The target is an Hpt domain-containing protein from a Candidatus Aminicenantes bacterium: MTQGKKSLEPEVIDLPSVLERIGGDETFLQELLKIYLEEFQSKVSELEKAVANQNFSAIQELGHSLKGSSANLSLLELQRVAYSIEMAGREANLGQSQENLKKIKEAFDRLRTYLADCNWWKSSE

The starting antibody Fv, numbered sequentially along each chain: VH: EVQLVESGGGLVQPGGSLRLSCAASGFTFRNYSMNWVRQAPGKGLEWVANIEGGIDYTYYVDSVRGRFTISRDNAKNSLYLQMNSLRAEDTAVYYCAREDLSLDLSGPNFFAYWGQGTLVTVSS VL: DIQMTQSPSTLSASVGDRVTITCRASQSISSYLAWYQQKPRKAPKLLIYKASSLQSGVPSRFSGSGSGTEFTLTISSLQPDDFATYYCQQYYNDLMTFGGGTKVEIK

Every structure and outcome here is computed, and none comes from a binding measurement.

## Step 1: Three heavy loops

Heavy Tyr32 rests against target Arg21, heavy Tyr59 hydrogen-bonds to target Lys67 and Glu86, and heavy Leu105 touches target Leu32 and Leu73. What do Y32L, Y59F and L105Y do together?

Prediction: The variant is a much poorer predicted binder and cannot be placed reliably on the target. Phenylalanine lacks the hydroxyl behind Tyr59's hydrogen bonds, but any of the three mutations could be responsible.

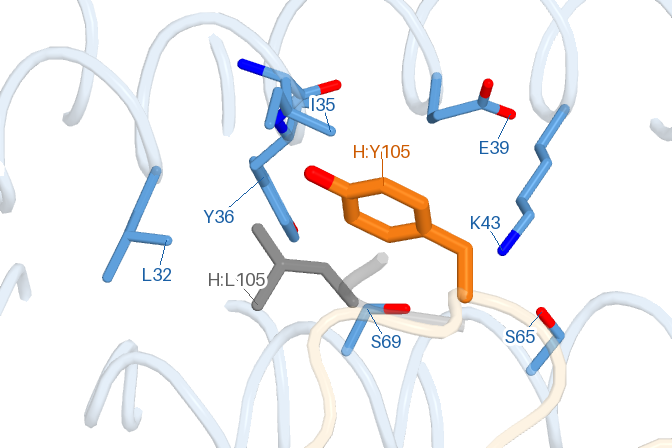
Heavy L105Y near target Leu32, Ile35 and Tyr36, with the old side chain gray, the new one orange and target residues blue. Throughout, dashed lines are the polar contacts of just the one model drawn; the description keeps to bonds found in a majority of the models.

## Step 2: Heavy 57

Heavy Tyr57 lies against target Tyr83. How does Y57R fare?

Prediction: Predicted affinity falls steeply, and no dependable binding geometry emerges. Arginine probably sacrifices an aromatic contact while bringing positive charge near target Arg80.

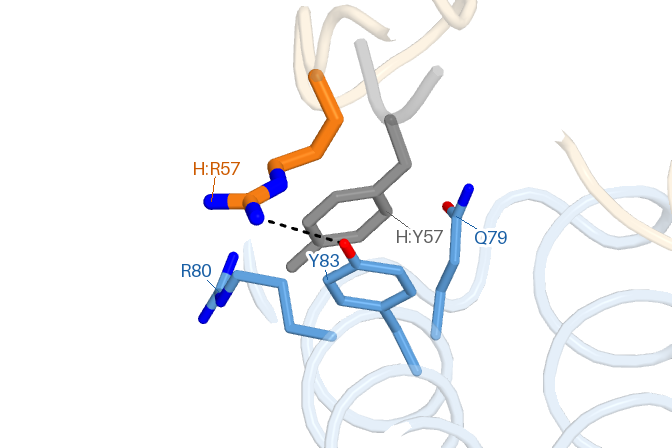
Heavy Y57R with target Gln79, Arg80 and Tyr83.

## Step 3: Heavy 54, 57 and 104

Heavy Gly54 grazes target Leu76 and Gln79, heavy Tyr57 meets target Tyr83, and heavy Asp104 brushes target Ile35. What follows from G54A, Y57Q and D104H?

Prediction: The trio is predicted to be very harmful, again leaving the complex uncertain. Glutamine is neutral, so the missing ring at heavy 57 may matter regardless of charge, though the other mutations cloud the comparison.

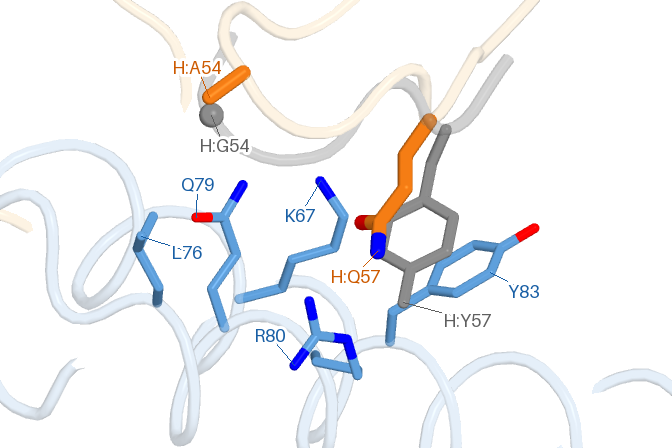
Heavy Y57Q and G54A with target Leu76, Gln79, Arg80 and Tyr83.

## Step 4: Heavy 105

Heavy Leu105 sits against target Leu32 and Leu73. What does L105Y do alone?

Prediction: It is predicted to weaken binding, and its placement is unreliable. Tyrosine's extra length and polar hydroxyl may suit this greasy patch poorly.

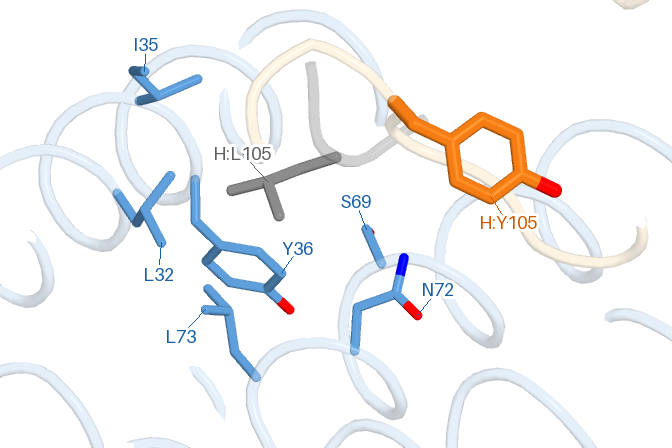
Heavy L105Y, overlaid on the parent's pose, with target Leu32, Ile35 and Leu73.

## Step 5: Heavy 32 and 57

Heavy Tyr32 and Tyr57 touch target Arg21 and Tyr83, respectively. What happens with Y32V and Y57R?

Prediction: This is expected to be a far weaker binder, with no trustworthy model of the complex. Y57R did as much alone, so we learn little about valine. The parent sequence is still the starting design.

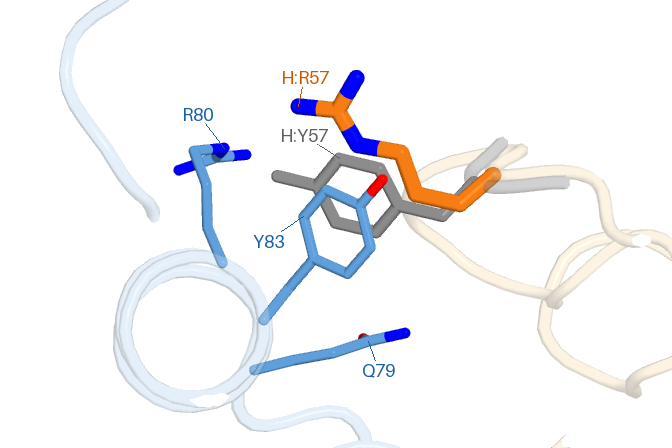
Heavy Y57R beside target Gln79, Arg80 and Tyr83.

## Step 6: Heavy 101 and 106

In CDR-H3, heavy Leu101 contacts target Asn72, while heavy Ser106 just reaches target Ser65. How do L101Y and S106T compare?

Prediction: Predicted affinity rises, and both mutations enter the parent sequence. Heavy Tyr101 spans target Asn72 and Arg21, and heavy Thr106 meets target Glu39, although heavy Tyr59 lets go of target Glu86. Aromatic rings often pair well with arginine, which may explain part of the gain.

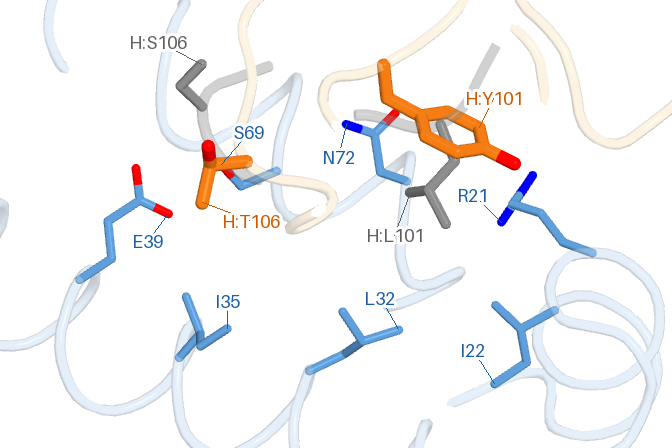
Heavy L101Y and S106T with target Arg21, Glu39 and Asn72.

## Step 7: Heavy 31 and 54, light 92

Heavy Asn31 hydrogen-bonds to target Ser17 and, through its backbone, target Arg21. Heavy Gly54 skims target Leu76, and light Tyr92 leans on target Glu61. What about heavy N31S and G54N with light Y92L?

Prediction: The result is a much better predicted binder, and all three are carried forward. Heavy Ser31 trades the Ser17 contact for a second hydrogen bond to Arg21, and light Leu92 stays on Glu61. Heavy Asn54 settles against Leu76 and hydrogen-bonds to target Gln79 and the backbone of target Ala71. Filling that space with an amide plausibly helps, but the credit cannot be divided.

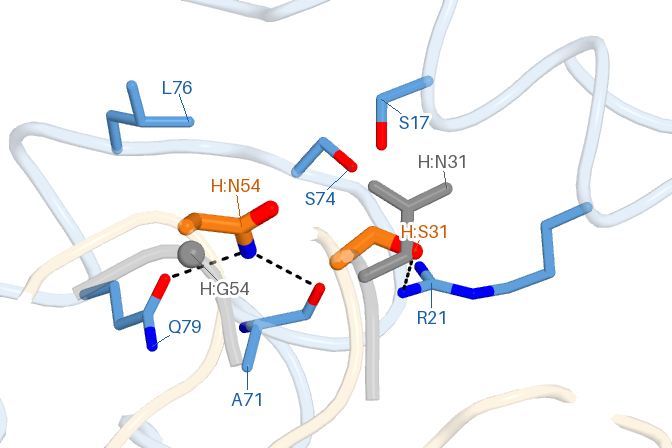
Heavy N31S and G54N with target Ser17, Arg21, Ala71, Leu76 and Gln79.

## Step 8: Heavy 28 and 101

Heavy Thr28 hydrogen-bonds to target Glu20, and heavy Tyr101 covers target Arg21 and Asn72. What do T28D and Y101K bring?

Prediction: They are predicted to weaken binding greatly. Both still touch their neighbors, but heavy Asp28 now faces Glu20 and heavy Lys101 faces Arg21, so repulsion is the likely cost. Heavy Ser31 also loses its backbone bond to Arg21.

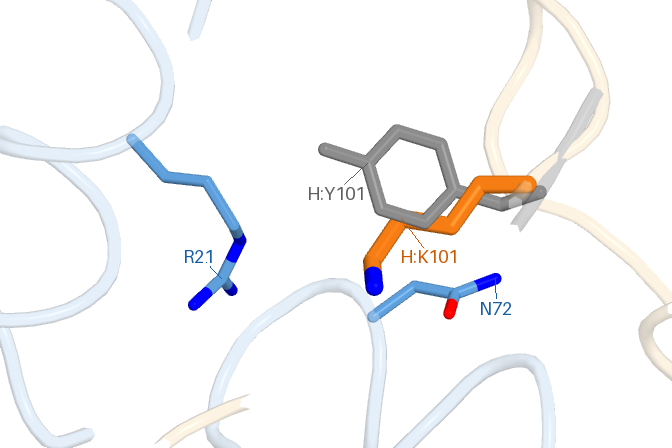
Heavy Y101K with target Arg21 and Asn72.

## Step 9: Heavy 55 and 109, light 95

Heavy Ile55 lies along target Gln79 and Arg80, heavy Asn109 hydrogen-bonds to target Asn72, and light Leu95 touches target Arg90. How do heavy I55L and N109S fare with light L95D?

Prediction: The variant is expected to be a weaker binder. Heavy Leu55 keeps the same neighbors, and light Asp95 forms a salt bridge with Arg90, but the shorter heavy Ser109 hardly reaches Asn72. That lost hydrogen bond may outweigh the new charge pair.

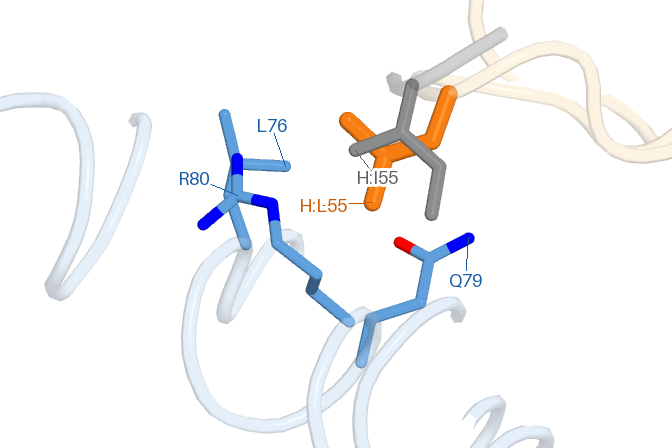
Heavy I55L with target Leu76, Gln79 and Arg80.

## Step 10: Heavy 30, 33 and 101

Heavy Arg30 forms a salt bridge with target Asp14, heavy Ser33 has no lasting target contact, and heavy Tyr101 touches target Arg21 and Asn72. What is the effect of R30H, S33I and Y101R?

Prediction: Predicted affinity falls sharply. Neither heavy His30 nor Ile33 engages the target steadily, and heavy Gly53 and Asn54 lose their bonds to target Gln79. Heavy Arg101 puts positive charge beside Arg21, as lysine did, probably compounding the loss of the salt bridge.

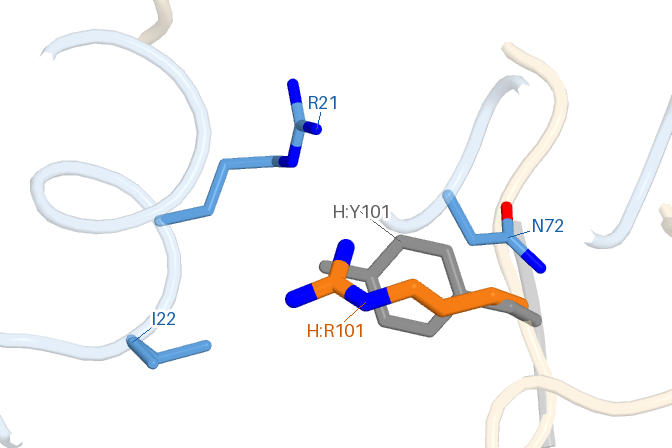
Heavy Y101R with target Arg21, Ile22 and Asn72.

## Step 11: Light 96

Light Met96, in CDR-L3, makes only glancing contact with target His64. What does M96Y change?

Prediction: It is predicted to strengthen binding substantially and joins the parent sequence. Light Tyr96 presses against His64, although light Leu95 slips off target Arg90. This mutation earns the credit alone, probably because a flat ring covers histidine better than flexible methionine does.

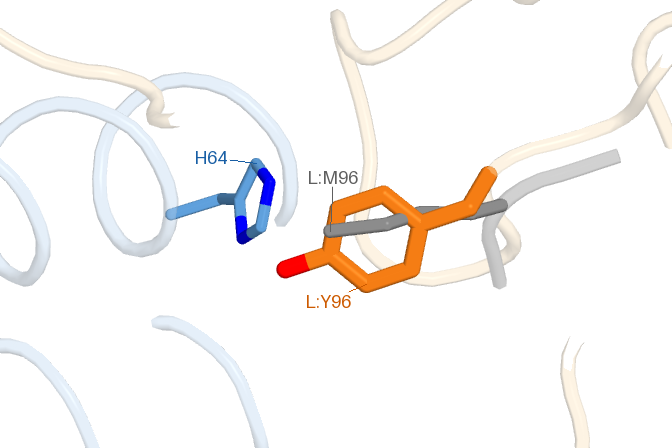
Light M96Y with target His64.

## Step 12: Heavy 53 and 108

The backbone of heavy Gly53 hydrogen-bonds to target Gln79, and heavy Pro108 sits on target His64 and Ser65. What comes of G53Q and P108H?

Prediction: The pair is predicted to be harmful. Both keep those contacts, and heavy Gln53 adds a hydrogen bond to the backbone of target Ala71. Elsewhere some contacts form while others break, including the backbone bond from heavy Thr58 to target Tyr83. These exchanges offer no clear explanation.

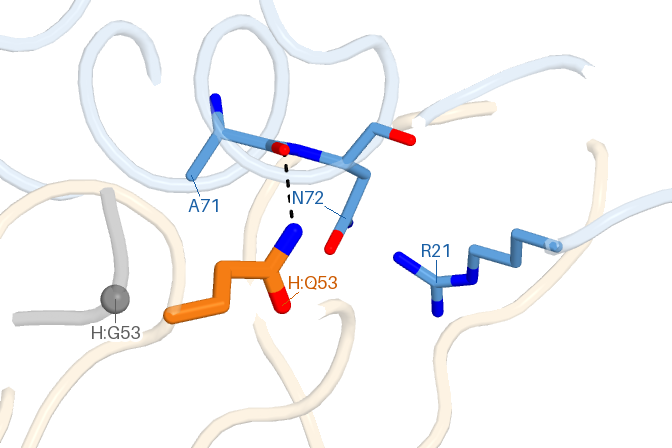
Heavy G53Q with target Arg21, Ala71 and Asn72.

## Step 13: Heavy 53 and 107, light 92

Heavy Gly53 makes a backbone hydrogen bond to target Gln79, heavy Gly107 does likewise with target Ser65 and Ser69, and light Leu92 touches target Glu61. What about heavy G53A and G107A with light L92V?

Prediction: This is a far poorer predicted binder. Heavy Ala53 and light Val92 keep their contacts, but heavy Ala107 loses both hydrogen bonds, and heavy Leu105 loses its backbone bond to target Asn72. Even a methyl at heavy 107 may push the loop off the target helix.

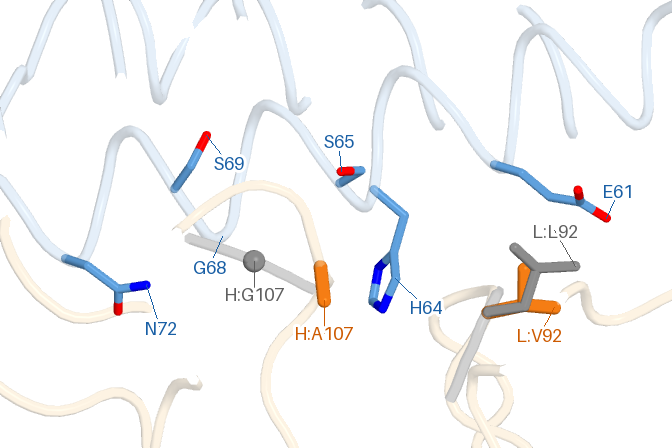
Heavy G107A and light L92V with target Glu61, Ser65, Gly68 and Ser69.

## Step 14: Heavy 105 and 106

Heavy Leu105 contacts target Leu32 and Asn72, while heavy Thr106 lightly touches target Ile35, Glu39, Ser69 and Asn72. How do L105F and T106D fare?

Prediction: They are predicted to be harmless but no real improvement, so the parent sequence stands. Heavy Phe105 additionally reaches target Ile22 and Leu73, hinting that tyrosine's earlier trouble was its hydroxyl. Heavy Asp106 gains a salt bridge to target Lys43 and a hydrogen bond to Ser69, but repulsion from Glu39 may cancel the gains.

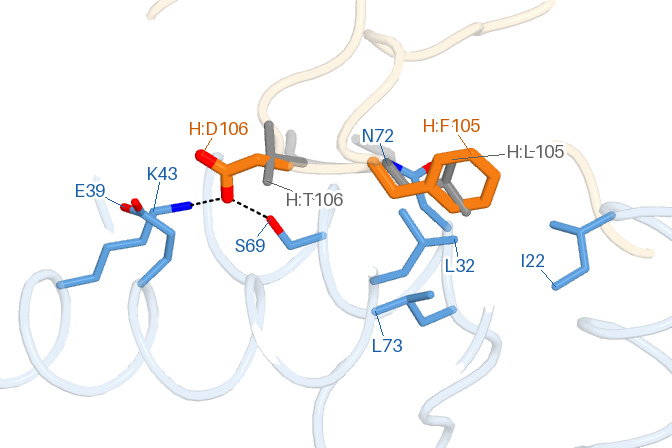
Heavy L105F and T106D with target Ile22, Leu32, Glu39, Lys43, Ser69 and Leu73.

## Step 15: Heavy 28 and 54

Heavy Thr28 hydrogen-bonds to target Glu20, and heavy Asn54 touches target Leu76 and hydrogen-bonds to target Gln79. What do T28R and N54A do?

Prediction: The variant is expected to be a much weaker binder. Heavy Arg28 forms a salt bridge with Glu20, but heavy Ala54 scarcely reaches its neighbors, and heavy Ser31, Gly53 and Thr58 each lose a hydrogen bond. Removing the amide may unsettle CDR-H2, though neither mutation is tested alone.

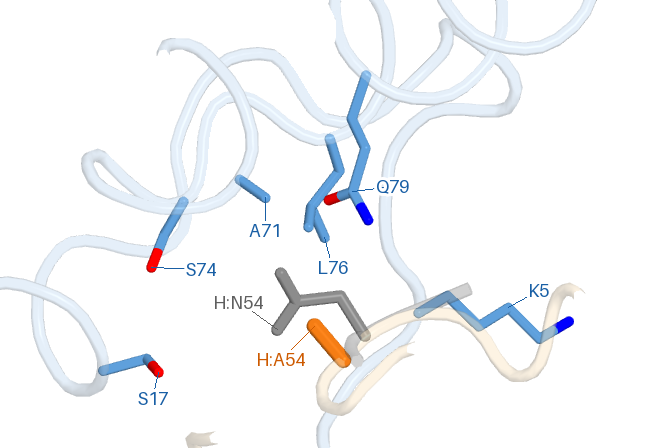
Heavy N54A with target Ala71, Leu76 and Gln79.

## What this target wants

The best design comes from step 11 and carries heavy N31S, G54N, L101Y and S106T with light Y92L and M96Y. It is a much better predicted binder than the start, with a confidently modelled interface.

Its sequence: VH: EVQLVESGGGLVQPGGSLRLSCAASGFTFRSYSMNWVRQAPGKGLEWVANIEGNIDYTYYVDSVRGRFTISRDNAKNSLYLQMNSLRAEDTAVYYCAREDYSLDLTGPNFFAYWGQGTLVTVSS VL: DIQMTQSPSTLSASVGDRVTITCRASQSISSYLAWYQQKPRKAPKLLIYKASSLQSGVPSRFSGSGSGTEFTLTISSLQPDDFATYYCQQYLNDLYTFGGGTKVEIK

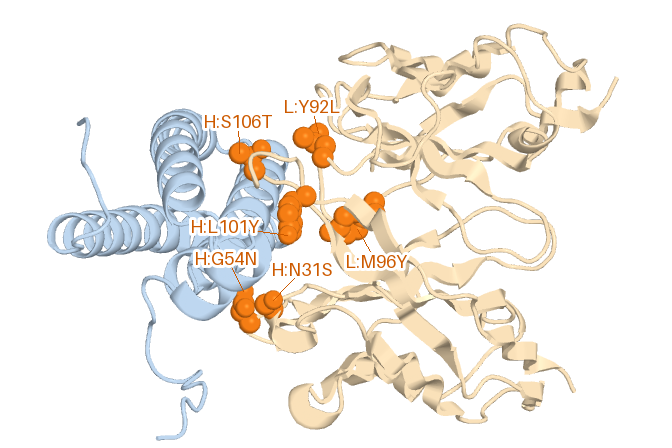
The final complex, with the target pale blue, the binder pale orange and the changed side chains as orange spheres.

The predictions most clearly favor aromatic rings at heavy 57, against target Tyr83, and light 96, against target His64. Heavy 105 suits a nonpolar side chain near target Leu32: leucine, or perhaps phenylalanine, rather than tyrosine.

Combined mutations give weaker evidence. They favor tyrosine at heavy 101 beside target Arg21, asparagine at heavy 54 and 109 for hydrogen bonds to target Gln79 and Asn72, and glycine at heavy 107 against target Ser65 and Ser69. Heavy Arg30 and Glu52 supply modelled salt bridges to target Asp14 and Lys67.

The predictions argue against positive charge at heavy 57 or 101 and negative charge at heavy 28. They also suggest keeping the existing hydrogen bonds, since a new salt bridge does not appear to make up for losing them.